# Designing a minibinder for a winged helix-turn-helix transcriptional regulator

The starting design is a 71-residue minibinder whose two helices, joined by a short loop, lie against a mostly helical surface of a winged helix-turn-helix transcriptional regulator.

Target sequence: MDDETLSRILKAAGDTTRRRILTLLVQEGALRVTALAAHFDMSLNSVSKHIKVLEEAGLVTRRTVGREHFIAAELEPLKVTEAWFGDLKSIWELRLEALEELLVAKDDDNAPTGNARSGTARNGTA

Starting binder: SKKKKKALKQTKKQIKELRKFIKELSSILNELLSKGELSEEMAEWLSSIINQFKEIKEKFKKLYKEGLKNL

The two are predicted to dock like this:
Amino acid sequence: MDDETLSRILKAAGDTTRRRILTLLVQEGALRVTALAAHFDMSLNSVSKHIKVLEEAGLVTRRTVGREHFIAAELEPLKVTEAWFGDLKSIWELRLEALEELLVAKDDDNAPTGNARSGTARNGTA
Amino acid sequence: SKKKKKALKQTKKQIKELRKFIKELSSILNELLSKGELSEEMAEWLSSIINQFKEIKEKFKKLYKEGLKNL
Repeated sequence: MDDETLSRILKAAGDTTRRRILTLLVQEGALRVTALAAHFDMSLNSVSKHIKVLEEAGLVTRRTVGREHFIAAELEPLKVTEAWFGDLKSIWELRLEALEELLVAKDDDNAPTGNARSGTARNGTA
Repeated sequence: SKKKKKALKQTKKQIKELRKFIKELSSILNELLSKGELSEEMAEWLSSIINQFKEIKEKFKKLYKEGLKNL
């Protein structure tokens, strides 16, 4: 994930009003913009601007049912962002563990070079 | 041993990479805060994430110091 994408998602989900919009959409399902706006003490135009920011970040979608336009929450970008941080954390934790084994291991053990156990599993390419 | 020397070099490399990553995340956090574009709750969440990586970096630094003593 690049810095521009991360910043766009965090900016969109970081605003208190936009977070409340997402919460309402998750709790109540897809809503018309007017129904959504009724929950806020601000103009329909102001709510629509918030919806645009969420839409540009992929955090809502616009769905048409007949002549009505509904806004629905899309939480996948937030899940992907959280998973990305989790994956990076896990990678560094695994690297730390591997280096601890090398740096704390006793040299006088029966640890010859070319341990076949680990070597046979290396890359799995045969 | 040469395996321990190689592992020390890798440990130092991880510290440098983590420091750079933490700096990049902190820059994003500070930029969004200065623009008023981040809620308190989101700022706390991102700060918590940054702190988790800082904790991992400190573990690498401790390992590096311990590894130098045993070299």

The binder's Phe21, Phe53 and Phe60 gather around the target's Trp92, while its Ala7, Leu8 and Leu63 meet the target's Leu103. Salt bridges join binder Glu17 to target Arg95 and binder Glu41 to target Arg19.

All structures and binding effects here are computed, with a model scoring each interface, and none is measured. Mutations always refer to the binder, and each design is compared with the best so far, called the working design.

## 1. A7V + E37D

Binder Ala7 rests against the target's Leu102 and Leu103, and Glu37, in the loop, grazes target Gly14. What happens when the first grows and the second shortens?

Predicted binding stays about level, and neither mutation is kept. Val7 meets the same two leucines, while Asp37 touches target Lys11. Small contact gains and losses along the first helix may offset each other.

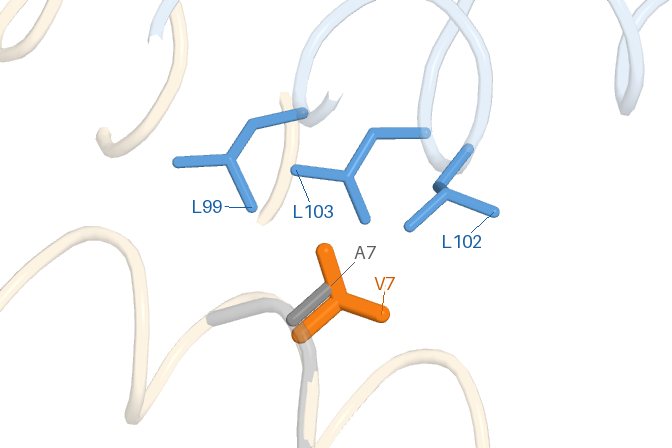
A7V near target Leu99, Leu102 and Leu103, with the old binder laid onto the new pose, the old side chain gray, the new one orange and target residues blue. These views use one predicted model apiece and draw its polar contacts as dashes; only those that persist from model to model count as bonds in the text.

## 2. S39A

Ser39, in the binder's loop, only brushes the target's Gly14 and Thr16. Does its hydroxyl matter?

The score hardly moves, so serine stays. Ala39 lies against target Arg19, but trading one small side chain for another seems to make little difference.

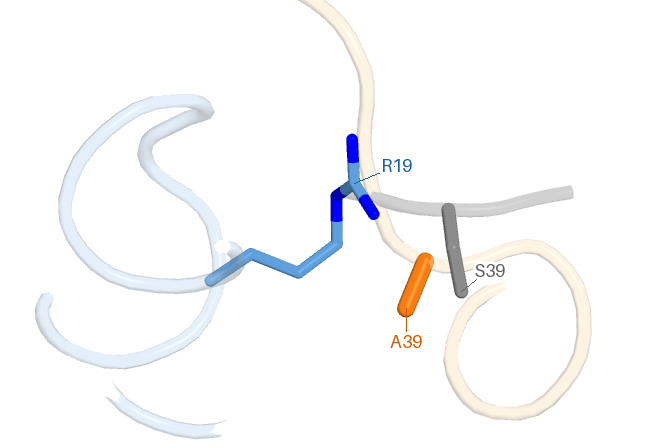
S39A beside target Arg19, with the old binder laid onto the new pose.

## 3. I28S + L38I

Ile28, on the binder's first helix, contacts target Leu10, and loop residue Leu38 skims target Gly14. How does the design fare with serine and isoleucine in their places?

It is comparable by the score and is set aside. Ser28 leaves Leu10 and only grazes target Ser7, whereas Ile38 settles against Gly14. The two effects may cancel, or both may be small.

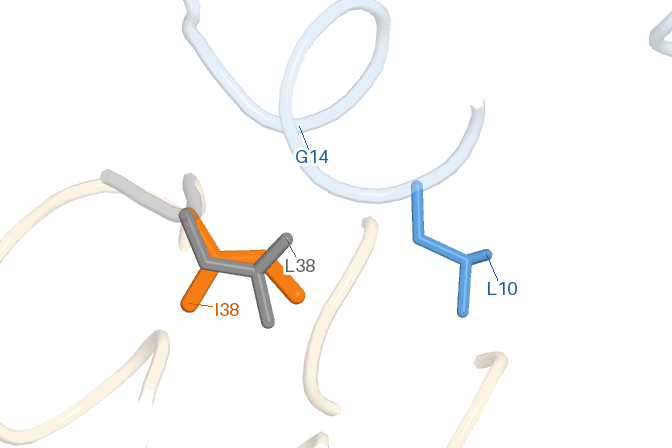
L38I with target Leu10 and Gly14.

## 4. F53Y

Phe53, on the binder's second helix, sits among the target's Leu88, Lys89 and Trp92. What does adding a hydroxyl do?

Binding is predicted to be essentially unchanged, and phenylalanine remains. Tyr53 keeps those neighbors, touches target Phe85 and hydrogen-bonds to its backbone. That bond may only repay the cost of taking the hydroxyl out of water.

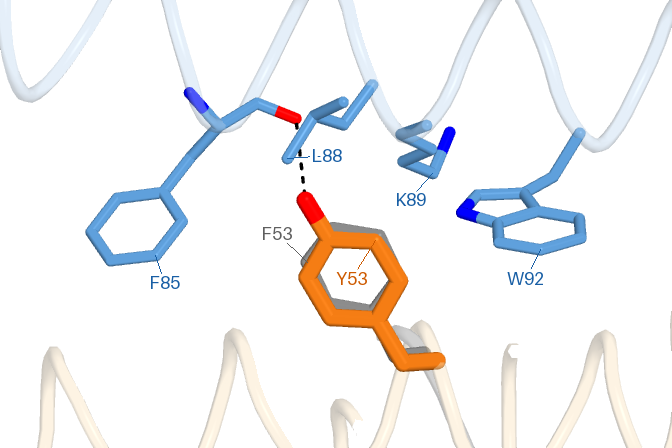
F53Y among target Phe85, Leu88, Lys89 and Trp92.

## 5. E24F

Glu24, on the binder's first helix, lies close to the target's Asp3, which is also negative. How does an aromatic ring fare there?

The mutation is predicted to improve binding and enters the working design. Phe24 lies against target Asp3, Leu6 and Ser7, and the binder's Glu37 and Ser39 gain hydrogen bonds to target Thr16 through their backbones. Relief of charge repulsion and added packing probably both help, though this design cannot separate them.

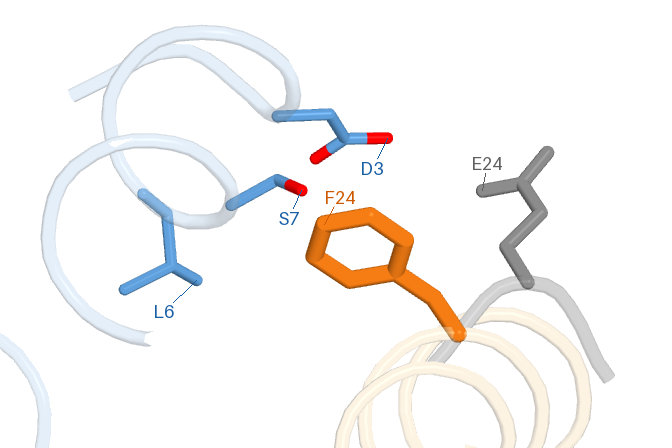
E24F with target Asp3, Leu6 and Ser7.

## 6. K5D + Q10N

On the binder's first helix, Lys5 has no lasting contact with the target, and Gln10 touches target Leu99. What follows from reversing one charge and shortening one amide?

The score shows no real difference, and both mutations are dropped. Asp5 stays out of contact, and Asn10 still reaches Leu99. Binder Lys4 loses its salt bridge to target Asp107, and binder Gln52 its hydrogen bond to target Lys89, apparently at little cost.

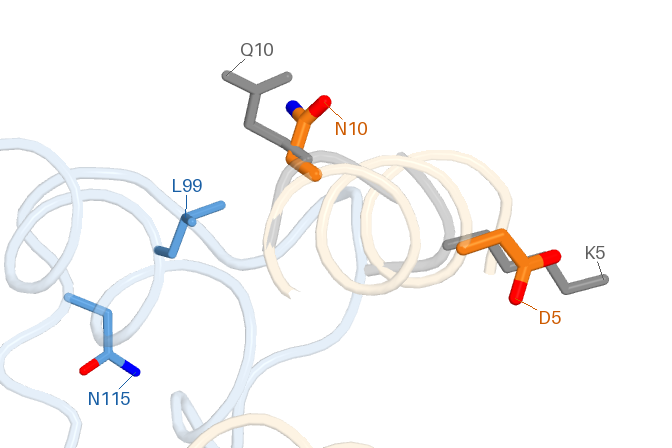
Q10N and K5D, shown with target Leu99 and Asn115.

## 7. L38M

In the working design, loop residue Leu38 now rests against target Gly14. What does an unbranched methionine do here?

It is predicted to boost binding and is carried forward. Yet Met38 only skims the target's Gly14 and Thr16, and the salt bridge from binder Lys4 to target Asp107 disappears. The contacts do not explain this gain.

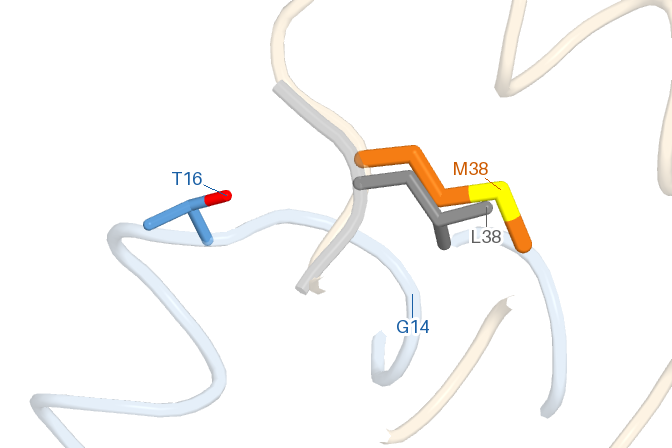
L38M near target Gly14 and Thr16.

## 8. E37T + M42F

Binder Glu37 hydrogen-bonds to target Thr16 through its backbone, with its charge near target Asp15. Met42, on the second helix, contacts target Leu10 and Gly14. How do threonine and phenylalanine compare?

The pair is superior by the score, and both join the working design. Thr37 preserves the bonds to Thr16 and adds a hydrogen bond to Asp15, replacing a like-charge encounter. Phe42 spreads over target Leu10, Ala13, Gly14 and Arg19, where the tiny alanine and glycine plausibly leave room for a ring. Either mutation, or both, could account for the gain.

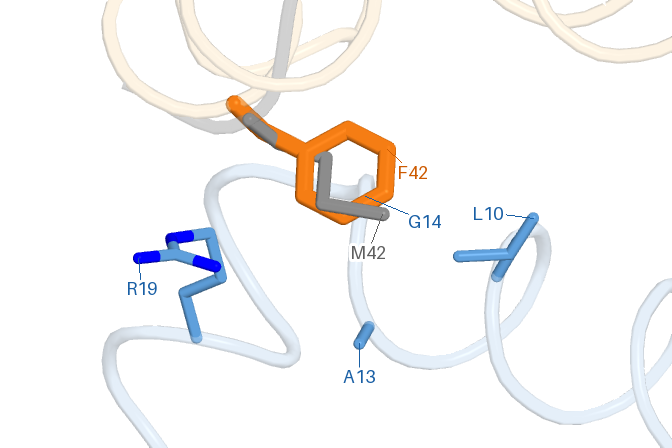
M42F with target Leu10, Ala13, Gly14 and Arg19.

## 9. I49L

Ile49, on the binder's second helix, leans on target Phe85. Does the position of its branch matter?

Predicted binding holds steady, so isoleucine stays. Leu49 makes the same contact, suggesting that either aliphatic shape suits this spot.

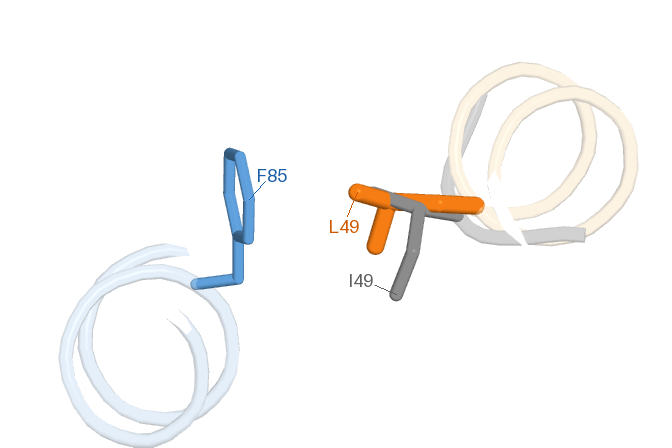
I49L beside target Phe85.

## 10. S1M

Ser1, at the binder's amino terminus, has no consistent target partner. What does a longer, hydrophobic side chain change?

Next to nothing by the score, and it is not retained. Met1 finds no stable partner either, which probably explains the result.

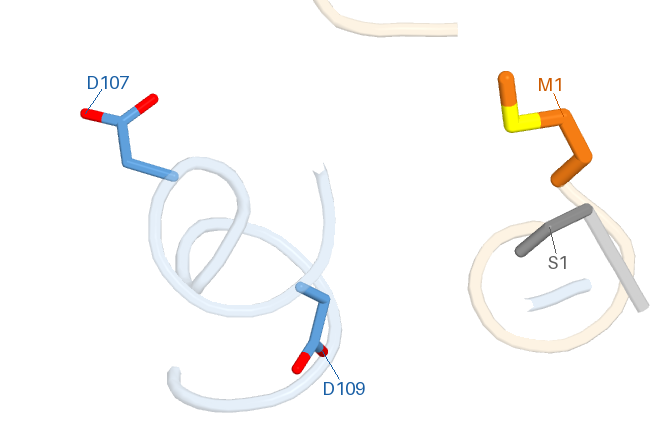
S1M, shown with target Asp107 and Asp109.

## 11. F42W + F60H

Binder Phe42 covers target Leu10, Ala13, Gly14 and Arg19, while Phe60, farther along the second helix, meets target Trp92, Arg95, Leu96 and Leu99. What happens when both rings are exchanged?

The combination is predicted to impair binding, so both phenylalanines stay. Trp42 keeps its neighbors and adds a hydrogen bond to the backbone of Leu10, but His60 retains only Leu96. Binder Gln14 also loses its hydrogen bonds to Trp92 and Arg95, and binder Phe21 its contact with Trp92. A smaller, more polar ring at position 60 is the likelier culprit, although neither mutation is tested alone.

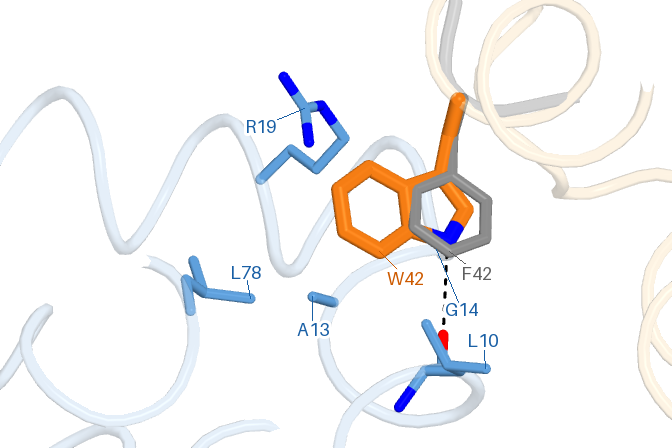
F42W with target Leu10, Ala13, Gly14, Arg19 and Leu78.

## 12. F53L

Binder Phe53 now touches the target's Phe85, Leu88, Lys89 and Trp92. How does an aliphatic side chain compare?

This design is inferior by the score and is discarded. Leu53 reaches only Trp92, and binder Ile56 loses contact with Lys89. Since tyrosine is tolerated here, the site seems to need the reach and flat face of an aromatic ring.

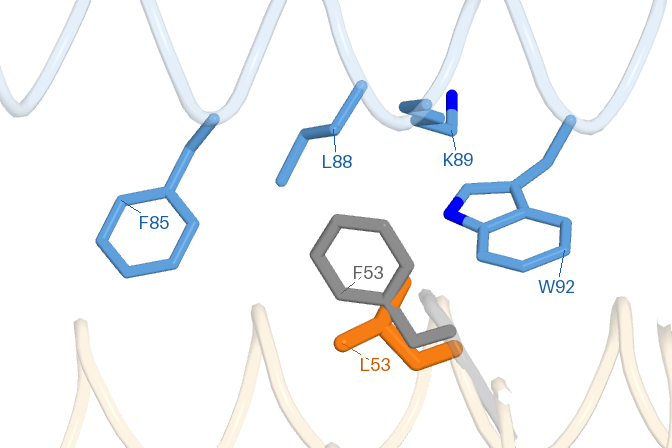
F53L among target Phe85, Leu88, Lys89 and Trp92.

## 13. K3E

Lys3, early in the binder's first helix, makes no persistent contact with the target. Does reversing its charge register?

No appreciable change in binding is predicted, and lysine remains. Glu3 also lacks a regular partner, so this charge is probably too far from the interface to count.

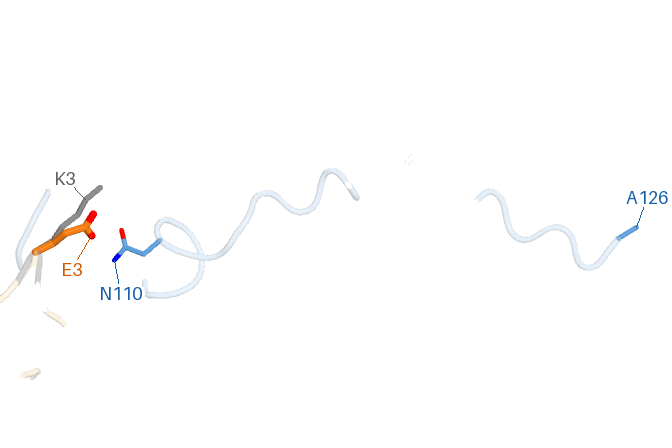
K3E, shown with target Asn110 and Ala126.

## 14. L25I

Leu25, on the binder's first helix, lies against target Phe85. What does its isomer do?

The two are on a par by the score, and leucine is kept. Ile25 holds Phe85 and adds target Leu6, while binder Phe24 loses target Ser7, perhaps an even trade.

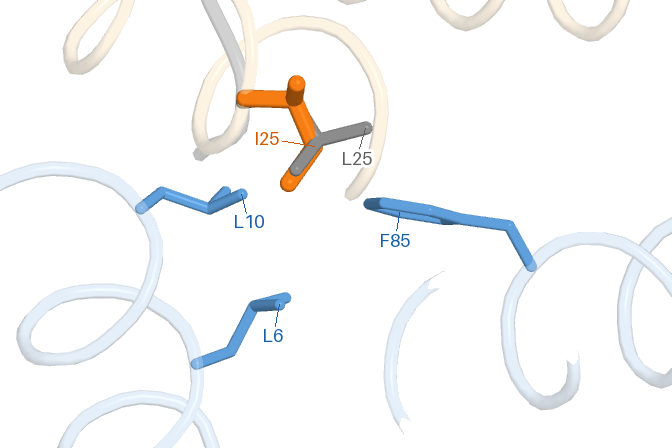
L25I with target Leu6, Leu10 and Phe85.

## 15. L8W

Leu8, on the binder's first helix, contacts target Leu103. What is the effect of a much larger side chain?

Binding is predicted to stay much the same, and the mutation is left behind. Trp8 only brushes Leu103. Binder Lys4 loses contact with that leucine, while binder Asn70 gains a hydrogen bond to its backbone. The extra bulk appears to find no pocket to fill.

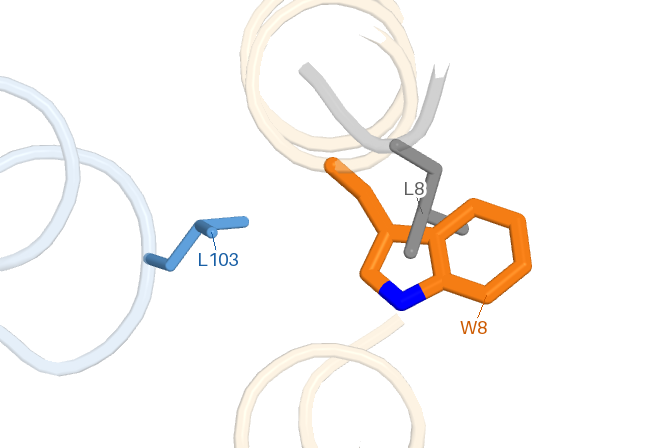
L8W beside target Leu103.

## 16. K59R

Lys59, on the binder's second helix, rests against target Leu96. How does the other long, positive side chain behave?

It scores about equally, leaving the working design unchanged. Arg59 keeps Leu96 and forms a salt bridge with target Glu93. Surrounding water may weaken that pairing enough that it adds little.

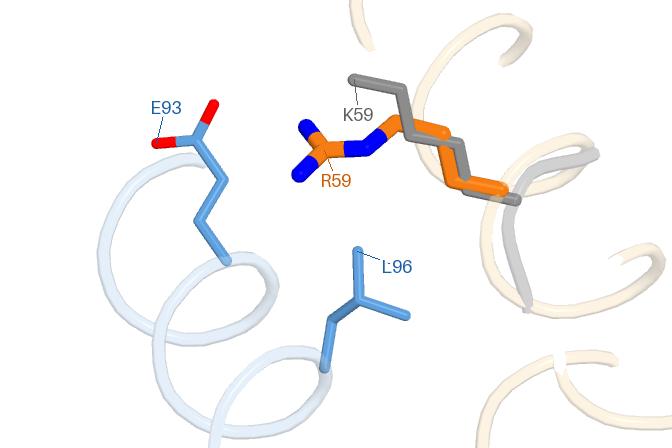
K59R with target Glu93 and Leu96.

## The overall best design

The best design is design 8, which carries E24F + E37T + L38M + M42F. It is far superior to the start by the score, and its interface is predicted with confidence.

Final binder: SKKKKKALKQTKKQIKELRKFIKFLSSILNELLSKGTMSEEFAEWLSSIINQFKEIKEKFKKLYKEGLKNL

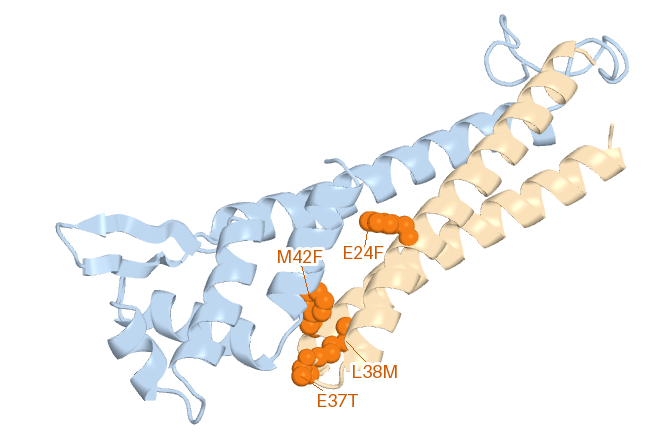
The whole final complex, with the target pale blue, the binder pale orange and the side chains that differ from the start as orange spheres.

## What this target wants from a binder

The predictions favor an aromatic core around the target's Phe85, Leu88 and Trp92, supplied by binder Phe21, Phe53 and Phe60. Position 53 accepts phenylalanine or tyrosine. Position 60 is best left as phenylalanine, though that evidence comes from a paired mutation, and Phe21 is never varied. Beside Phe85, binder positions 25 and 49 take either leucine or isoleucine.

All the predicted gains come from the part of the binder facing the target's early stretch, from Asp3 to Arg19. There the predictions favor phenylalanine at binder position 24 and, for unclear reasons, methionine at 38. They also favor a neutral hydrogen-bonding threonine at 37 together with phenylalanine at 42, with the loop backbone bonded to target Thr16.

The predictions argue against acidic side chains beside target Asp3 and probably Asp15, and against smaller rings or aliphatic replacements that thin the packing around Trp92. The changes tried near the binder's amino terminus bring no predicted benefit, and an extra hydrogen bond or salt bridge does not by itself ensure one.